# Designing a nanobody against a DUF6941 family protein

Target, a DUF6941 family protein from Micrococcaceae (possibly one domain): MTTLENLPELDYAFLAEFARVEGDSLTAVGASFTRVALPSLPAPLTLHVAGRIRAREGGAPFPVKIRVGNDDGSSGLVLETTMNPKQAVNPYEGKVGLVFTAEVPLKIDSAGRYRAEIFINNALVRKLYFSVDILENVGG

Starting nanobody, numbered sequentially: QVQLVESGGGLVQPGGRLRLSCAASGFALRLYDMQWYRQSPGTERELVAAITAGGDRTDYGDSVKGRFTISRDNAKTTVYLEMNSLKPEDTATYYCSAKRNGFRYWGRGTQVTVSS

The predicted pose of the binder on its target:
Amino acid sequence: MTTLENLPELDYAFLAEFARVEGDSLTAVGASFTRVALPSLPAPLTLHVAGRIRAREGGAPFPVKIRVGNDDGSSGLVLETTMNPKQAVNPYEGKVGLVFTAEVPLKIDSAGRYRAEIFINNALVRKLYFSVDILENVGG
Amino acid sequence: QVQLVESGGGLVQPGGRLRLSCAASGFALRLYDMQWYRQSPGTERELVAAITAGGDRTDYGDSVKGRFTISRDNAKTTVYLEMNSLKPEDTATYYCSAKRNGFRYWGRGTQVTVSS
Repeated sequence: MTTLENLPELDYAFLAEFARVEGDSLTAVGASFTRVALPSLPAPLTLHVAGRIRAREGGAPFPVKIRVGNDDGSSGLVLETTMNPKQAVNPYEGKVGLVFTAEVPLKIDSAGRYRAEIFINNALVRKLYFSVDILENVGG
Repeated sequence: QVQLVESGGGLVQPGGRLRLSCAASGFALRLYDMQWYRQSPGTERELVAAITAGGDRTDYGDSVKGRFTISRDNAKTTVYLEMNSLKPEDTATYYCSAKRNGFRYWGRGTQVTVSS
């Protein structure tokens, strides 16, 4: 990689309740949420981080990492992959789009601020925030 | 916060056996391709064994074929590695991983030491 214009870059990313990639298409349900309400803690929460990375047509494979956890970083889940532009289809403007979804099965132990951090080539490129609240209960 | 927890490692003599367990929590294990990797200090992680989500295919690293067996029990949300005829070369930290949609999750690892 000799210039910033040749580096993979994040086109977009969002949180979703569900997301699936088929070919070069992304289907998402409950996209772009910033708040989750749960009846009690601890509780499981499965969410998806979905998006598109633009990379040079024919470019080298590159690592992608997604870290999801508490705002203070004391806990979380880390997901990793290597993306390969040579396996993408439908180039445009000398680049290819690499559409992705990462299923993130969390165990939520506390309410508060959470974030999903996206790293491309080990550099942080995006933070997506959400909050977890406990549903108000009159009897638990 | 750990979704994958390995256990069953320890110290064993050459020729011995161990059974590693990888317990999953908070997700539907049946949907994931599962693997065991290992790493010795100063080396890259290497694939030891893999099993598909459906359980219909397994694969093994060349150095462990015939000695190690991967299996899964989706009802117990657990993946196993049966390790027989252990050699000093098998000494490593063993990691469980789960893969879906191209992304991989790692456990914290369990130490296996094979020495007299």

All structures and binding outcomes here are computational predictions, not measurements.

## CDR1 and CDR3 around target Pro105 and Glu103

The first variant, p.Gly26Ile+p.Phe27Tyr+p.Tyr32Lys, is predicted to bind more weakly than its parent, the starting design. In the parent's CDR1, Gly26 grazes target Pro105, Phe27 rests against it, and Tyr32 hydrogen-bonds to target Glu103. None of the replacements keeps a stable contact. Binder Trp106 gains contacts while CDR3 loses others, suggesting a shifted pose that cannot be blamed on any one swap.

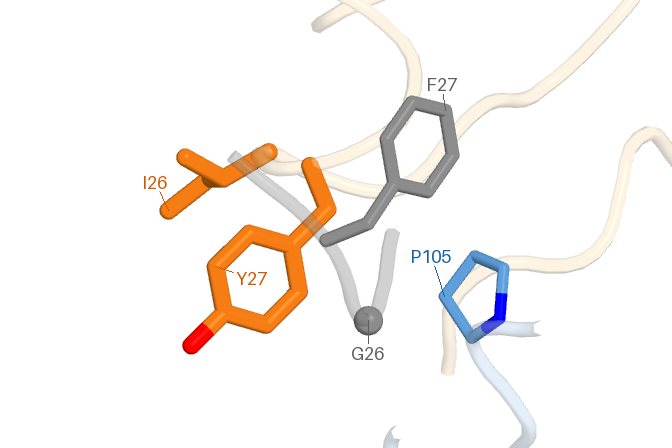
Swaps p.Gly26Ile and p.Phe27Tyr near target Pro105, with old side chains gray, new ones orange and target residues blue. Each close-up shows one of several predicted models, with close polar atoms joined by dashes; the text counts only contacts that most of the models share.

In CDR3, p.Tyr105Asp is predicted to weaken binding greatly. The parent's tyrosine lies against target Leu77, Leu79 and Pro105 and hydrogen-bonds to the Glu103 backbone. With aspartate, no reliable pose emerges. A short, charged side chain covers hydrophobic surface poorly, which probably matters in this parent.

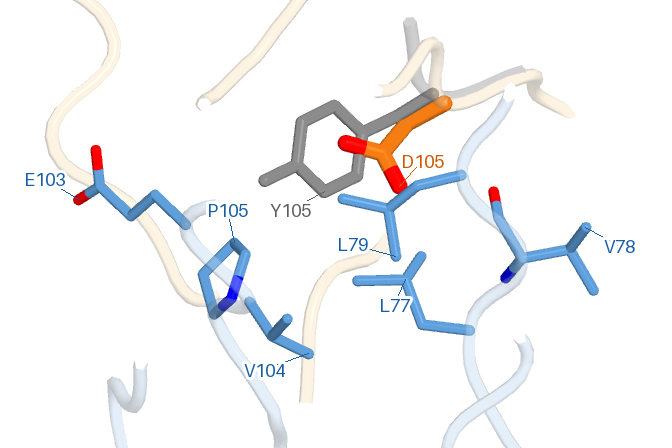
Swap p.Tyr105Asp, overlaid on the parent's pose, with target Leu77, Leu79, Glu103 and Pro105.

Predicted affinity decreases with p.Phe27Leu. Leucine loses the contact with target Pro105, although binder Val2 picks up target Leu77. Flat aromatic rings stack well on proline, so hydrophobicity alone may not suffice here.

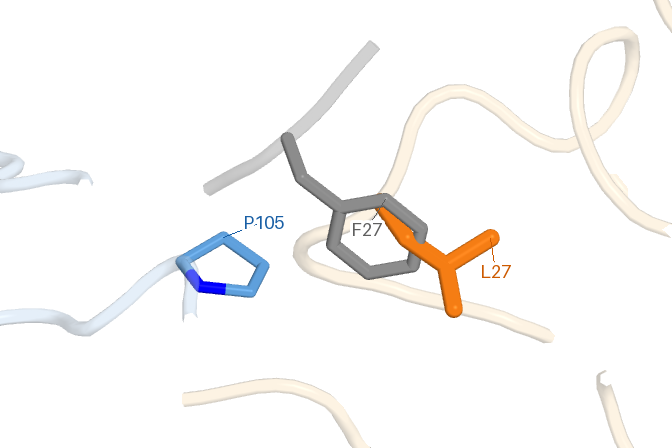
Swap p.Phe27Leu beside target Pro105.

The combination p.Phe27Gly+p.Arg100Leu+p.Gly102Arg is predicted to be severely damaging. It removes the ring on target Pro105 and the Arg100 salt bridge to target Glu103, and adds bulk where the Gly102 backbone bonds to target Thr81. The complex cannot be modelled confidently, and any of these swaps could be responsible.

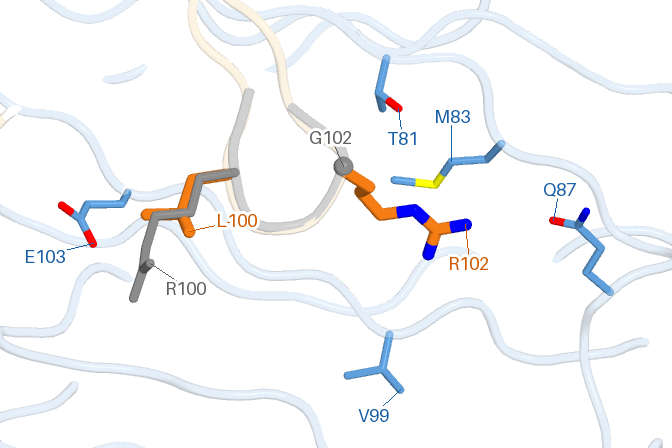
Swaps p.Arg100Leu and p.Gly102Arg with target Thr81, Met83 and Glu103.

Variant p.Tyr32Phe is predicted to bind more weakly. Phenylalanine lacks the hydroxyl that tyrosine can offer target Glu103. Losing that hydrogen bond may be the cost in this setting, though no dependable pose is available to confirm it.

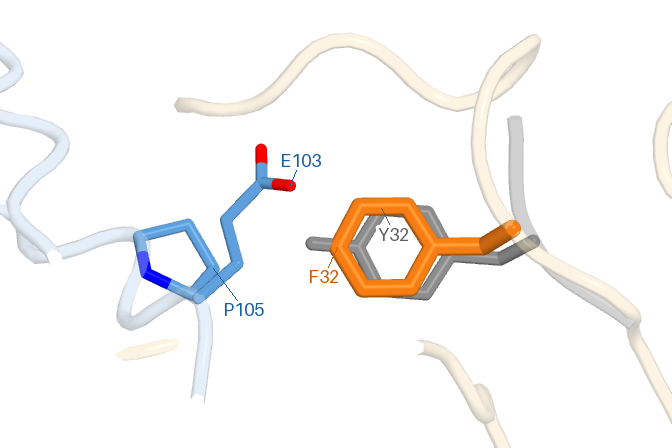
Swap p.Tyr32Phe near target Glu103 and Pro105.

At the same position, p.Tyr32Asn is predicted to weaken binding. Asparagine can donate hydrogen bonds, but it makes no lasting target contact, perhaps because it is too short. As in the first variant, CDR3 loses contact with target Phe100 and Thr101, while binder Trp106 gains a backbone bond to target Val78.

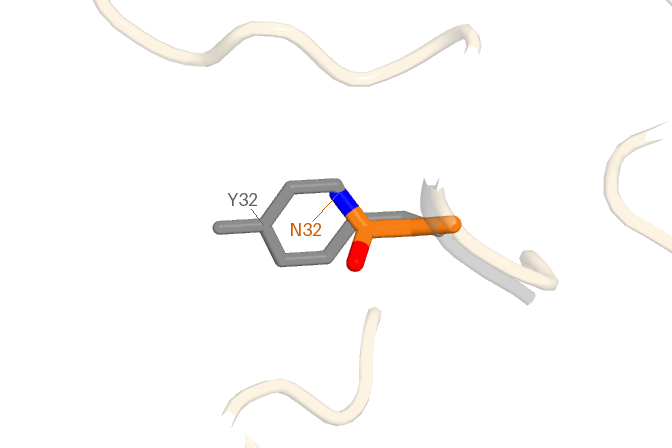
Swap p.Tyr32Asn, with the parent overlaid on the new pose and no target residue close enough to draw.

## CDR3, its neighbours and the target's strands

With p.Phe103Asn, predicted affinity decreases sharply. Binder Phe103 nestles among target Ile66, Leu79, Glu80, Thr81, Phe100, Thr101 and Ala102. Small, polar asparagine yields no credible pose, presumably because it cannot fill this largely hydrophobic site.

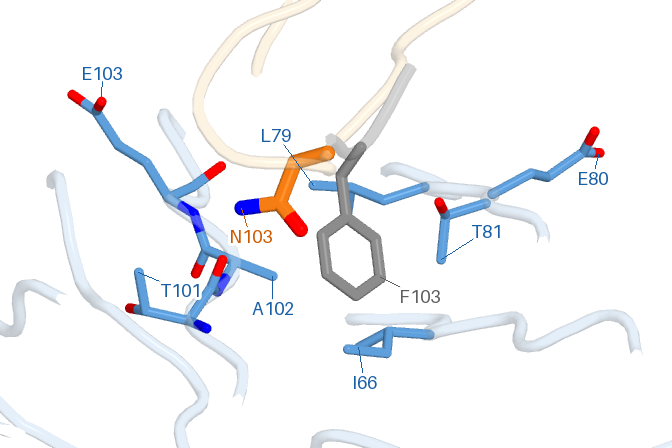
Swap p.Phe103Asn, overlaid on the parent's pose, with target Ile66, Leu79, Thr81 and Ala102.

Next, p.Gly102Ala is predicted to be damaging. The backbone hydrogen bond to target Thr81 survives, so the contacts do not explain the loss. The loop may prefer a backbone shape that glycine adopts more easily.

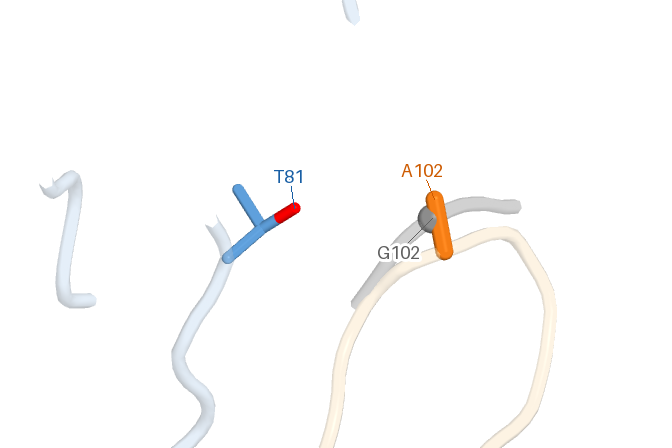
Swap p.Gly102Ala beside target Thr81.

Variant p.Lys99Leu is predicted to bind more weakly. Neither side chain at this CDR3 position touches the target consistently, so any effect is probably indirect, perhaps through loop shape or charge.

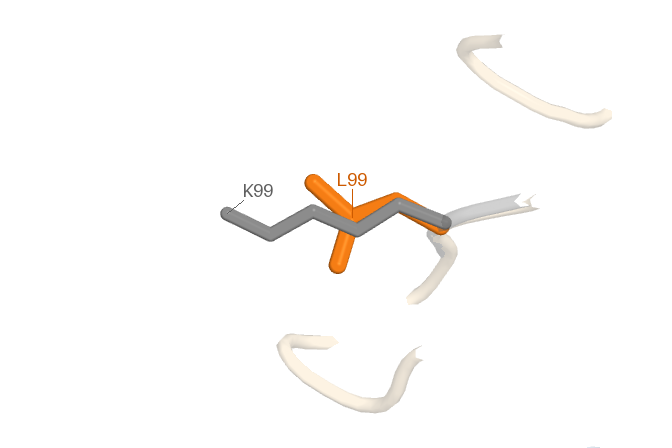
Swap p.Lys99Leu, with no target residue close enough to draw.

Together, p.Phe27Tyr+p.Tyr32Phe+p.Arg100Lys are predicted to be tolerated, with essentially no change, and the starting design remains the parent. Tyr27 keeps a ring on target Pro105, and Lys100 preserves the salt bridge to target Glu103. Phe32 gives up the hydrogen bond to Glu103 and settles against Pro105. Since p.Tyr32Phe alone is predicted to be damaging, its effect apparently depends on the accompanying swaps.

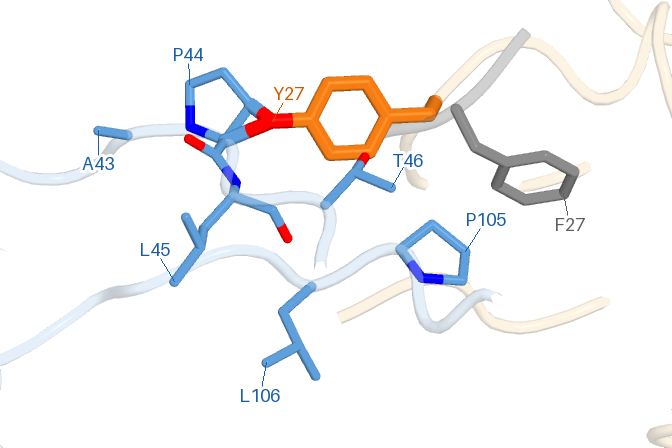
Swap p.Phe27Tyr near target Pro44, Thr46 and Pro105.

Swap p.Phe103Trp is predicted to strengthen binding. Tryptophan keeps most of phenylalanine's packing, reaches target Met83, and hydrogen-bonds to the target Thr101 backbone. Its larger ring, which carries an NH donor, seems to suit a hydrophobic site bordered by exposed backbone. Elsewhere, binder Gln3 engages target Lys107 and Phe27 meets target Leu77, while Asn101 leaves target Thr101. This variant becomes the parent.

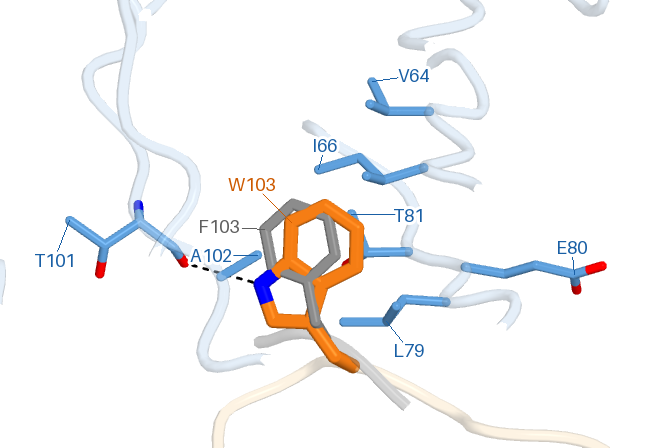
Swap p.Phe103Trp among target Val64, Ile66, Leu79, Thr81, Thr101 and Ala102.

## The surface from target Leu77 to Pro105

On the Trp103 parent, p.Tyr105Asp is predicted to be strongly damaging. Tyrosine here covers target Leu77 and Leu79 and bonds to the Glu103 backbone, whereas aspartate leaves the pose unresolved. Tryptophan alone evidently does not make up for the lost ring.

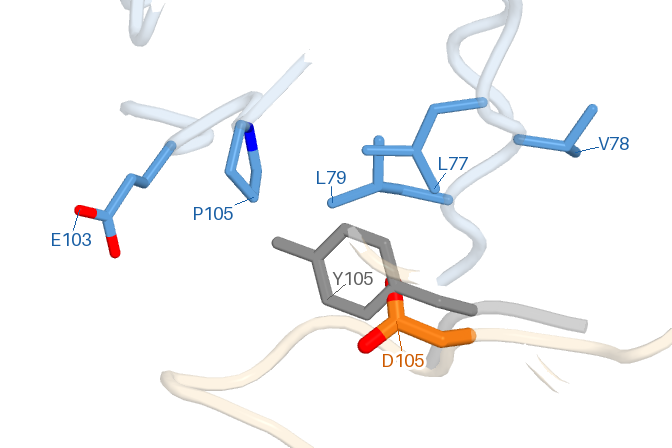
Swap p.Tyr105Asp with target Leu77, Val78, Leu79, Glu103 and Pro105.

Predicted affinity increases with p.Gly26Tyr+p.Lys99Tyr+p.Tyr105Asp, and all three swaps pass into the new parent. Tyr26 lies against target Pro105, which glycine only brushed, and binder Phe27 trades target Leu77 for Pro44. Tyr99 has no persistent target contact, and Asp105 only skims target Leu77, Val78 and Leu79.

The aspartate swap alone is predicted to be very costly on the same parent, so its partners apparently change what that position needs. The new ring on Pro105 may compensate, or Tyr99 may support the loop. No variant separates these possibilities.

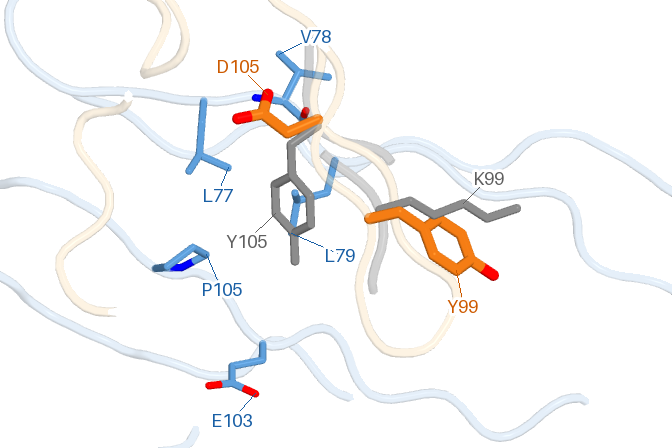
Swaps p.Tyr105Asp and p.Lys99Tyr with target Leu77, Leu79, Glu103 and Pro105.

Variant p.Tyr26Phe+p.Gly102Ala+p.Arg104Phe is predicted to bind far more weakly. It alters the ring on target Pro105 and the residues whose backbones bond to target Thr81 and Glu80, and no trustworthy pose results. The alanine is a suspect, given its earlier predicted cost, but the other swaps may contribute.

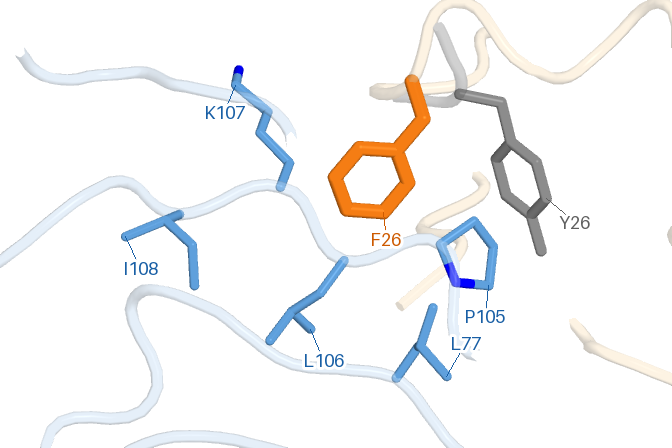
Swap p.Tyr26Phe, overlaid on the parent's pose, near target Leu77, Pro105 and Lys107.

The combination p.Gly102Tyr+p.Trp103Met+p.Asp105Thr is predicted to weaken binding drastically. Tyrosine adds bulk at the backbone contact with target Thr81. Methionine lacks tryptophan's broad ring and its donor for target Thr101, and threonine replaces a residue only loosely in contact. Without a convincing pose, their shares of the loss remain unknown.

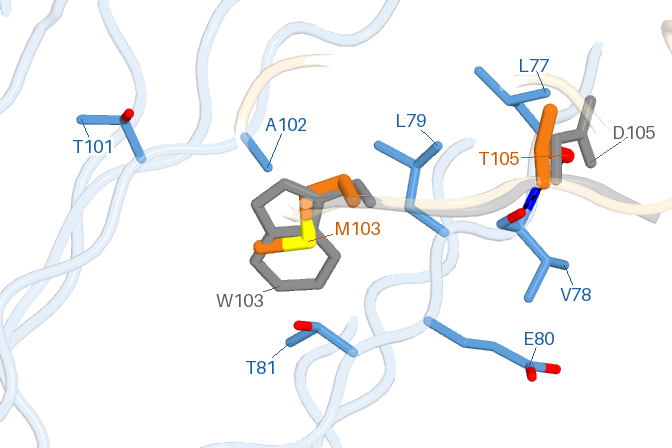
Swaps p.Trp103Met and p.Asp105Thr with target Leu77, Leu79, Thr81, Thr101 and Ala102.

## The interface as a whole

The best design carries p.Gly26Tyr+p.Lys99Tyr+p.Phe103Trp+p.Tyr105Asp. It is predicted to bind far more tightly than the starting nanobody, although confidence in its modelled interface is moderate.

Its sequence: QVQLVESGGGLVQPGGRLRLSCAASYFALRLYDMQWYRQSPGTERELVAAITAGGDRTDYGDSVKGRFTISRDNAKTTVYLEMNSLKPEDTATYYCSAYRNGWRDWGRGTQVTVSS

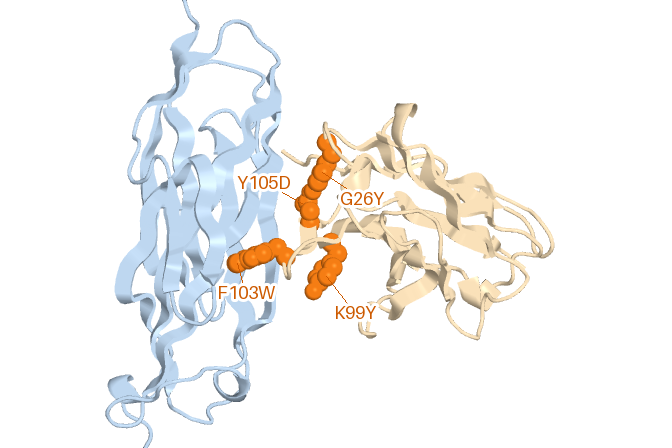
The final complex, with the target pale blue, the binder pale orange and side chains that differ from the start as orange spheres.

The predictions favor a large aromatic at binder position 103, preferably tryptophan, which fills the site around target Val64, Ile66, Leu79, Met83 and Ala102 and bonds to the Thr101 backbone. On either side, binder Gly102 and Arg104 make backbone hydrogen bonds to target Thr81 and Glu80. A positive side chain at binder position 100 pairs with target Glu103.

In CDR1, the predictions favor aromatic rings near the target's prolines: Tyr26 and Tyr32 on Pro105, and Phe27 on Pro44. The framework also takes part, with binder Gln3 bonding to the backbone of target Pro105 and Lys107, and binder Trp106 to target Glu80.

The predictions argue against a small polar residue at binder position 103, replacing Gly102, non-aromatic residues at 27 or 32, and leucine at 99. They also disfavor exchanging Tyr105 for aspartate by itself, a swap that appears in a design with higher predicted affinity only alongside Tyr26 and Tyr99.